# A nanobody against a TetR-like domain from Micromonospora

An aspartate on one of the target's helices is the most distinctive residue of this site: the starting nanobody's CDR3 wraps it with hydroxyls, backbone and an arginine. Nearby lie more acidic residues and a stretch of aromatic and aliphatic side chains. The target is a TetR-like C-terminal domain-containing protein from Micromonospora, possibly just one domain of it. All structures and outcomes here are model predictions, and experiments could disagree.

Target sequence: TAWRDYARRHPGRYPAAQRVPDPADPEHVAAGRRALDTVYAILRGYGLTGDAAVDAARLFRSAVHGFITLEAAGGFGLPRGIDRSFDQLVAALDTAYRDWRS

Starting nanobody: QVQLQESGGGLVQPGGSLRLSCSASGSFIILYVMGWYRQALGKQRELVANINILGSTKYIDSVKGRFTISRDNAKNMVYLQMNSLKPEDTAVYFCNARSPTSGSRPDARHYWGQGTQVTVSS

Numbering is sequential along each chain, with no antibody scheme. That aspartate is target D83, flanked by E71 and D87. In the starting model, binder CDR1 covers the hydrophobic stretch, with F28 in a pocket lined by target I42, Y46, F60 and Y97, while CDR2 rests against target A35. Every mutation is in the binder, and each design is compared with the parent, meaning the best design so far.

## CDR2, CDR3 and the acidic patch

The first design carries Y59->F, and its predicted affinity holds steady. Neither ring at this CDR2 position makes a lasting contact with the target, so the hydroxyl probably has little to contribute. The pose shifts, but the starting sequence remains the parent.

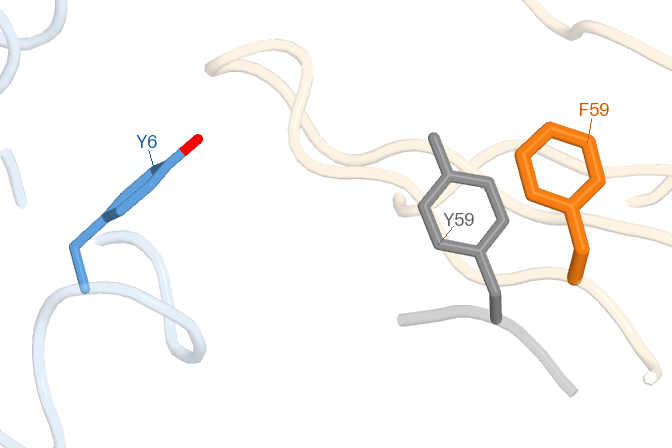
Y59->F near target Y6, with the old side chain in gray, the new one in orange and target residues in blue. The close-ups each come from a single predicted structure, whose polar contacts are dashed; the discussion ignores those that don't recur across predictions.

S102->N appears to boost binding in the model. The CDR3 serine only grazes target E71, whereas the asparagine design makes a backbone hydrogen bond to it. The pose adjusts, bringing binder L54 onto target A31 and costing binder S99 its hydrogen bond to D83. Asparagine may favor a loop shape that suits E71. This becomes the parent.

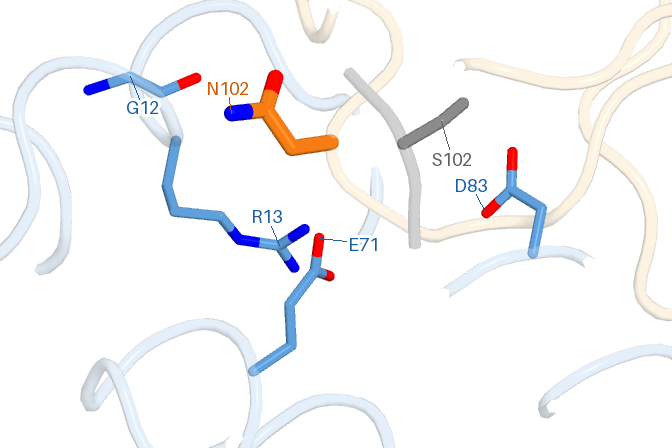
S102->N with target G12, R13, E71 and D83.

The binder bearing L54->F + P100->S is predicted to fall far short of the parent. In the parent, CDR2's L54 lies against target A31, and CDR3's P100 against I68 and F86. The mutant has no reliable pose. A bulky ring could crowd the first spot, and serine gives up proline's rigidity and nonpolar surface, but I cannot separate the two.

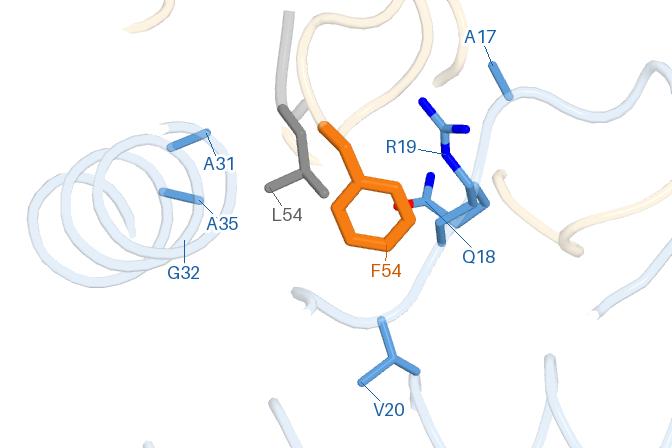
L54->F, laid onto the parent's pose, with target Q18, A31, G32 and A35.

I53->F + T101->S is a probable impairment, by the prediction. The parent's I53 contacts target A35, while its T101 sits against F67 and E71 and hydrogen-bonds to D83. Serine keeps the hydroxyl but lacks the methyl, and phenylalanine is a stiffer, larger fit. With no dependable pose, either could be responsible.

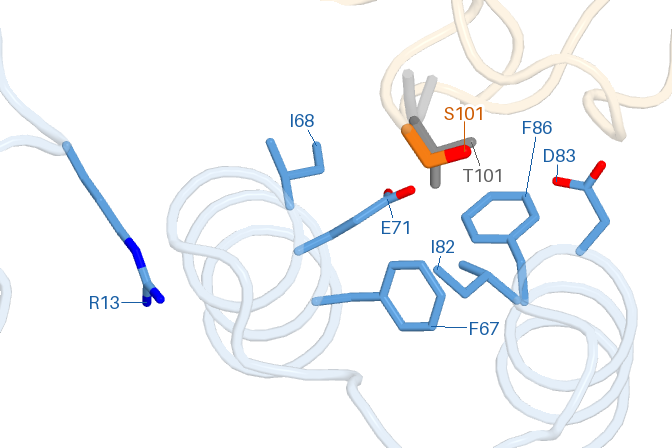
T101->S with target F67, E71, D83 and F86.

With R105->H, computed affinity drops sharply. This CDR3 arginine forms salt bridges to target E71 and D83 and lies along I82. Histidine is shorter and mostly uncharged at neutral pH, so it probably cannot span those carboxylates. The model cannot place the mutant with confidence.

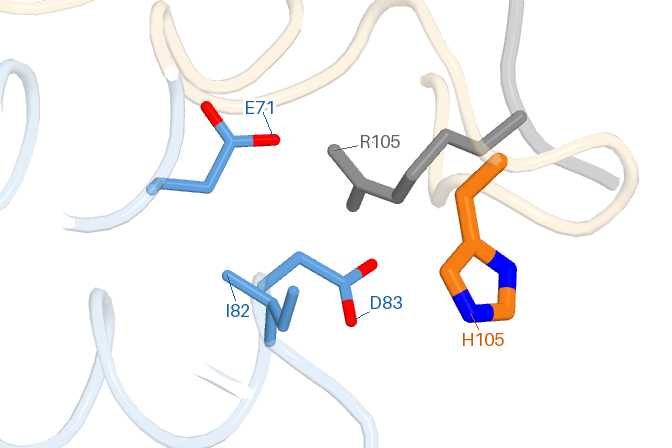
R105->H with target E71, I82 and D83.

R105->A also appears to compromise modelled binding severely, again leaving the pose uncertain. Alanine removes both the charge and the long chain beside target I82. Since it is too small to crowd anything, the two substitutions together suggest that what matters is losing arginine's reach and charge.

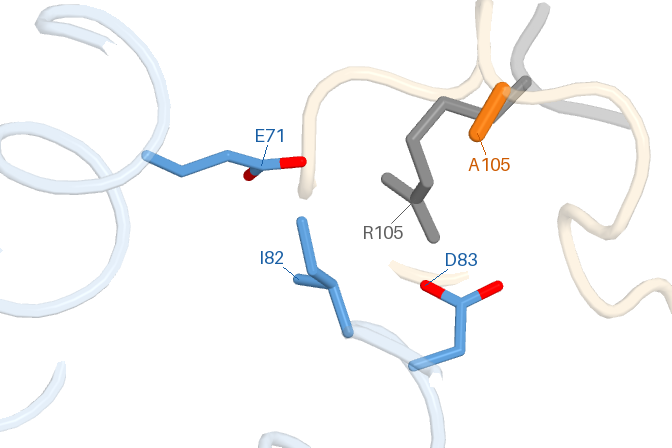
R105->A with target E71, I82 and D83.

The design with R109->Y is predicted to perform like the parent. Tyrosine gives up this CDR3 arginine's salt bridge to target D87, keeps the packing and backbone hydrogen bond at D83, and adds contact with R84. In the shifted pose, binder Y32 meets target F86 and binder S99 regains its bond to D83. These gains may offset the lost charge. The parent keeps R109.

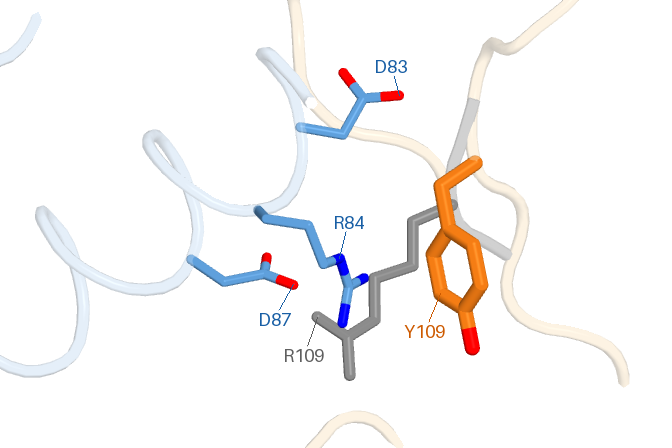
R109->Y with target D83, R84 and D87.

N52->Y + S99->T comes out as a probable setback in the model. The parent's N52, in CDR2, only brushes target Q18, and its S99, in CDR3, rests on F86. Both replacements add bulk, but without a trustworthy pose the contacts cannot say which is poorly tolerated.

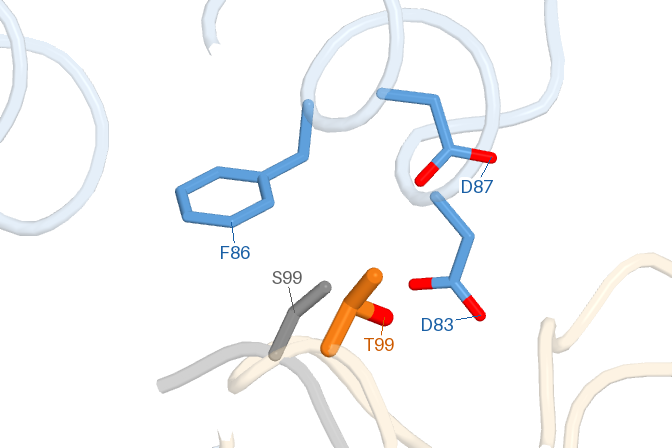
S99->T with target D83, F86 and D87.

## CDR1 and the neighboring loops

When the binder takes F28->I + Y111->N, its expected affinity falls. Isoleucine still occupies the target's hydrophobic pocket but no longer reaches Y46. At the end of CDR3, asparagine loses the tyrosine's hydrogen bond to target D87. The pose moves, drawing binder L31 and Y32 onto target V90 and lifting CDR2 off A31 and A35. Either shortened side chain could explain the decline.

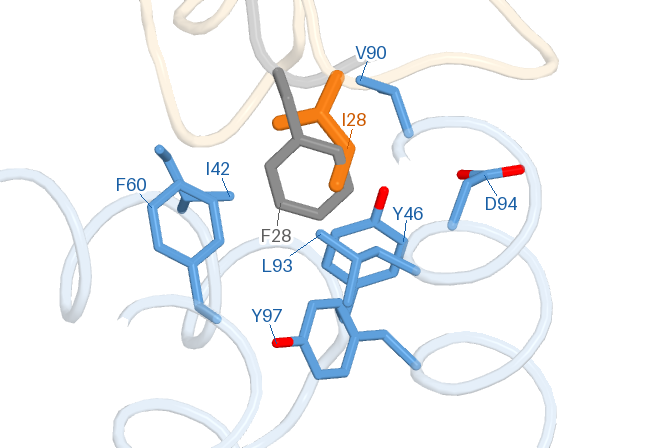
F28->I with target I42, Y46, F60, V90 and Y97.

S27->N + P100->T appears to damage predicted binding badly, and no convincing pose emerges. In the parent, CDR1's S27 only skims target V90 and D94, while P100 is seated on I68 and F86. This second large loss involving P100 makes the proline a suspect, although it is never mutated alone.

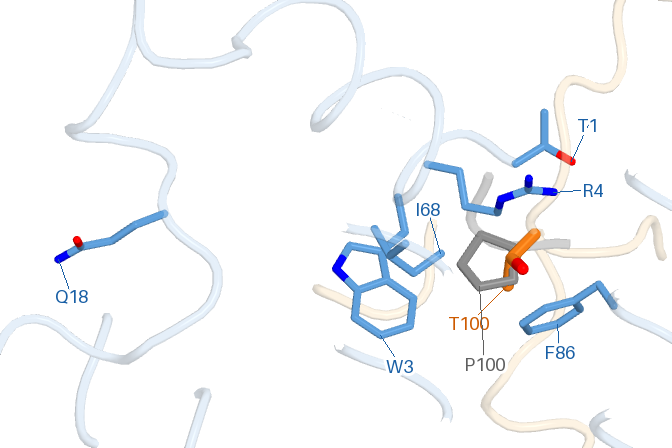
P100->T with target W3, Q18, I68 and F86.

The binder bearing S27->D + L54->S does far worse than the parent in the model, and its placement is unresolved. Aspartate would put negative charge near target D94, where serine makes only slight contact. Serine at 54 would remove the leucine's nonpolar contact with target A31. Both are plausible costs.

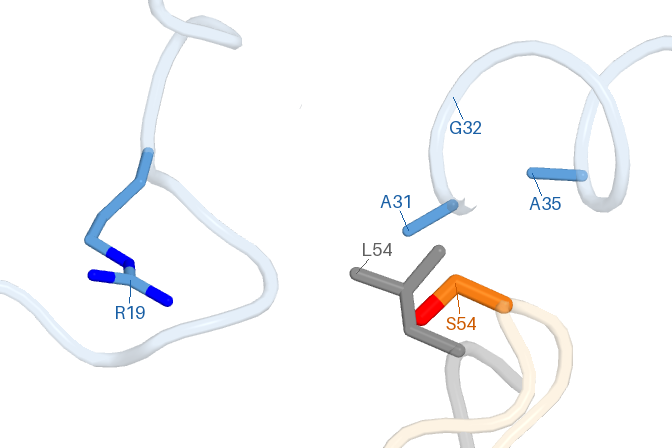
L54->S with target R19, A31, G32 and A35.

N102->T is a probable major impairment, computationally. The parent's backbone hydrogen bond to target E71 gives way to an uncertain pose. Threonine branches close to the backbone, unlike serine or asparagine, so it may disfavor the shape this part of CDR3 needs.

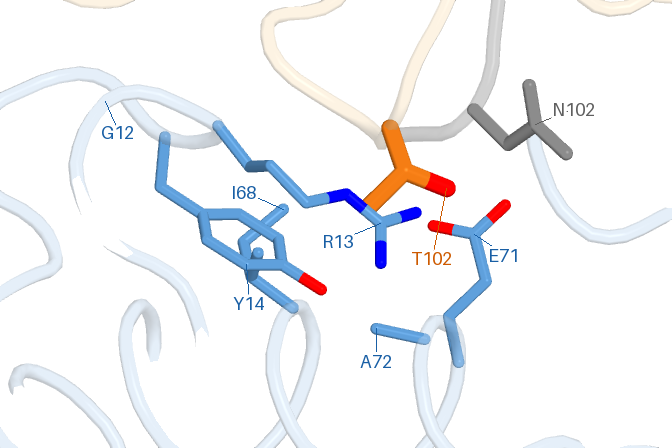
N102->T with target R13, I68, E71 and A72.

## CDR2 beside target A35

With I53->M, predicted affinity rises. Methionine keeps the isoleucine's contact with target A35 and extends to W3, probably because its unbranched, flexible chain can reach further. As the pose adjusts, binder I30 trades target I42 for A35, and binder S99 settles against D83. This is the new parent, carrying N102 and M53.

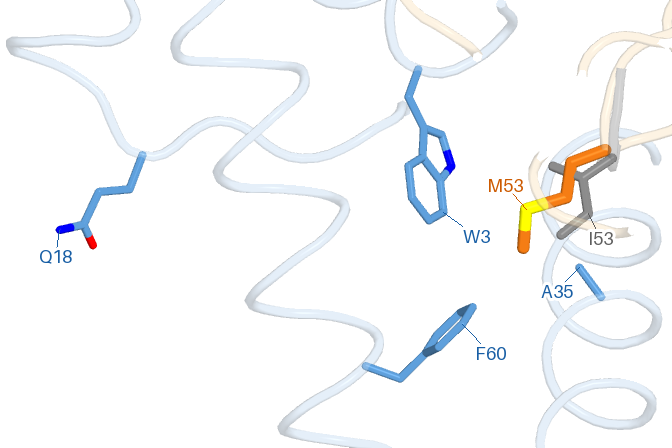
I53->M with target W3, Q18, A35 and F60.

N52->Y, now alone, appears to weaken computed binding. Asparagine grazes target T1 and A2, and tyrosine merely grazes R9 instead. The pose shifts: binder M53 leaves target A35, S99 leaves D83, and Y32 loses a hydrogen bond to D87. The ring seems to disturb other contacts while earning little itself, which could also account for the earlier loss when paired with S99->T.

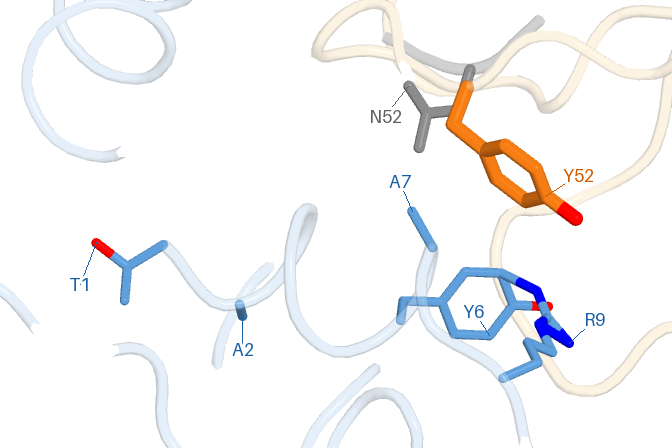
N52->Y with target T1, A2 and R9.

## The hydrophobic pocket and target D87

The binder bearing F28->W + S99->Y is predicted to outperform the parent. Tryptophan keeps phenylalanine's contacts with target I42, Y46, F60 and Y97 and adds a hydrogen bond to Y46, while letting go of V90, L93 and D94. Tyrosine covers target D83 and F86 as serine does, and also reaches and hydrogen-bonds to D87.

The pose moves too. Binder M53 now lies on target F60 instead of A35, framework N73 meets T38, and T101 meets F86, while L31 leaves V64 and Y32 loses its bond to D87. Each new ring offers both broad packing and a hydrogen-bond donor, which may explain the gain, but neither can claim it alone. Both go into the parent.

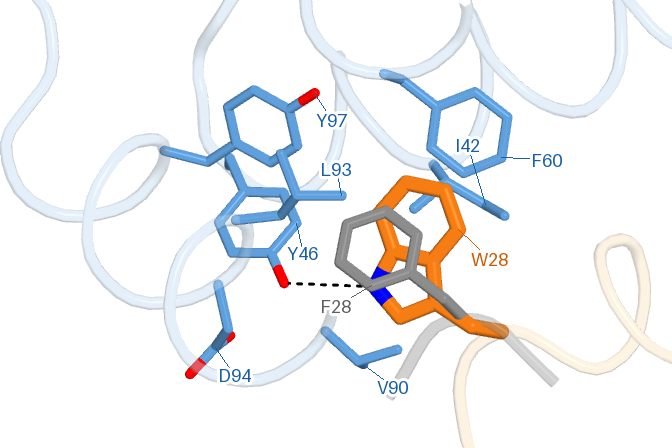
F28->W with target I42, Y46, F60 and Y97.

L54->I + Y99->F is a probable step down in the model. Position 54 stays only loosely in touch with the target around A31 and A35. Phenylalanine retains the packing on target D83, F86 and D87 but cannot hydrogen-bond to D87. New contacts from binder W28 to target V90 and L31 to V64 do not compensate. The missing hydroxyl is the likelier cause, though it is not isolated.

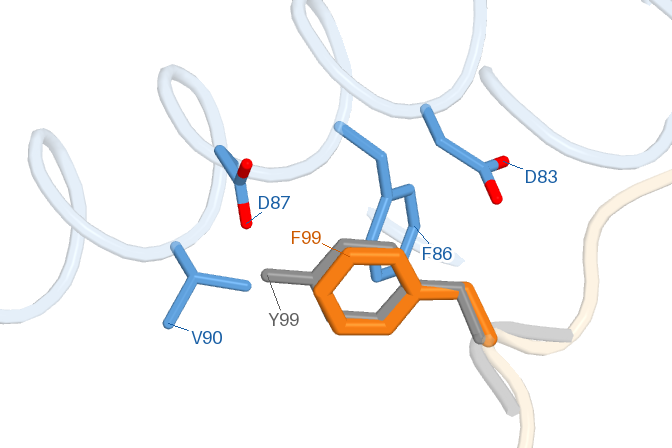
Y99->F with target D83, F86, D87 and V90.

After M53->V, expected affinity declines. Methionine lies against target F60, whereas valine just brushes A35. Binder L31 also loses target F86, although W28 picks up V90. Together with methionine's advantage over isoleucine, this suggests that short, branched side chains lack the reach this position needs.

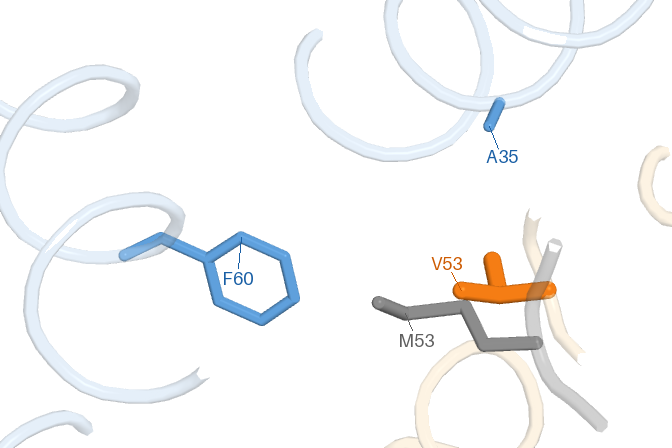
M53->V with target A35 and F60.

## Around target D83 and F86

D107->G + R109->S appears to cut predicted binding steeply. CDR3's D107 lightly touches target G81, I82 and D83, and glycine makes no lasting contact. Serine at 109 keeps the backbone bond to D83 and adds another hydrogen bond there, but loses the D87 salt bridge. The shifted pose also gains contacts with target W3, V64 and E71. Because tyrosine was tolerated at 109 in an earlier parent, the salt bridge alone is an unconvincing explanation. Lost bulk or a glycine-loosened loop may matter.

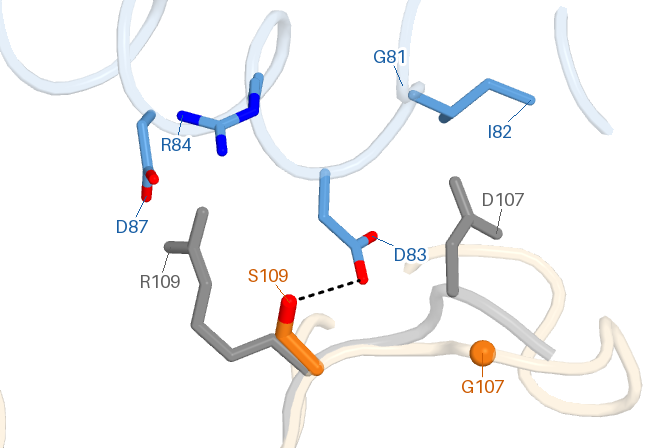
D107->G + R109->S with target G81, I82, D83, R84 and D87.

The design with L31->V + T101->A is predicted to trail the parent by a wide margin. In CDR1, valine still meets target F60 and F86, as leucine does, and binder W28 gains V90. Alanine, however, gives up threonine's hydrogen bond to target D83 and its packing on F67, I82 and F86, touching only E71. That points toward position 101, although the valine may contribute.

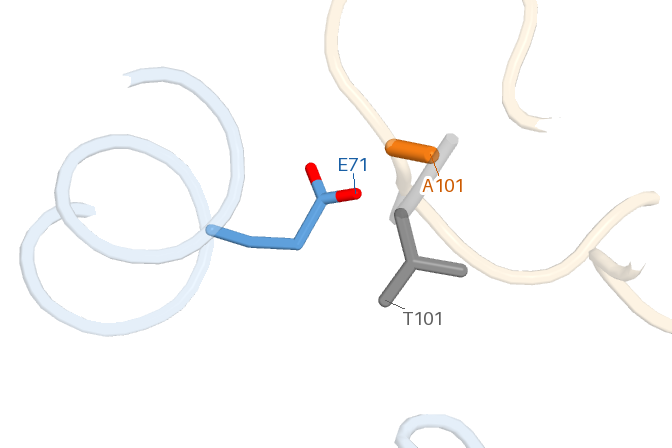
T101->A with target E71, the parent laid onto the new pose.

## What this target wants

The best design overall carries F28->W + I53->M + S99->Y + S102->N. It is predicted to bind far better than the start, with a confidently modelled interface.

Final nanobody: QVQLQESGGGLVQPGGSLRLSCSASGSWIILYVMGWYRQALGKQRELVANINMLGSTKYIDSVKGRFTISRDNAKNMVYLQMNSLKPEDTAVYFCNARYPTNGSRPDARHYWGQGTQVTVSS

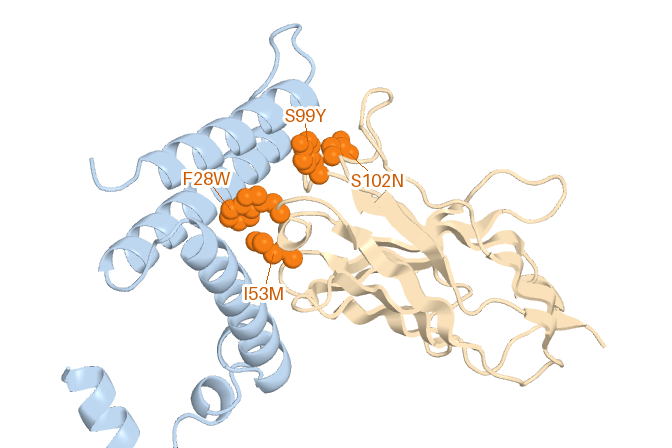
The final complex, with the target in pale blue, the binder in pale orange and side chains that differ from the start as orange spheres.

On the acidic patch, the predictions favor binder R105 bridging target E71 and D83, and N102 supporting a backbone hydrogen bond to E71. Single mutations back both choices. They also favor keeping P100 on target I68 and F86, and T101 for its mix of packing and a hydroxyl toward D83, although that evidence comes from paired mutations.

On the hydrophobic stretch, the model prefers a long, flexible methionine at binder 53, with I30 and L31 supplying nearby packing. It also favors a pair of aromatic hydrogen-bond donors: W28 in the pocket by target Y46, and Y99 across F86 toward D87. Binder 59 tolerates phenylalanine, and 109 accepts tyrosine as well as arginine.

The predictions argue against histidine or alanine at binder 105, threonine at 102, valine at 53 and tyrosine at 52. More tentatively, they discourage shrinking 28, 101 or the 107 and 109 pair, replacing P100, and removing the hydroxyl from Y99.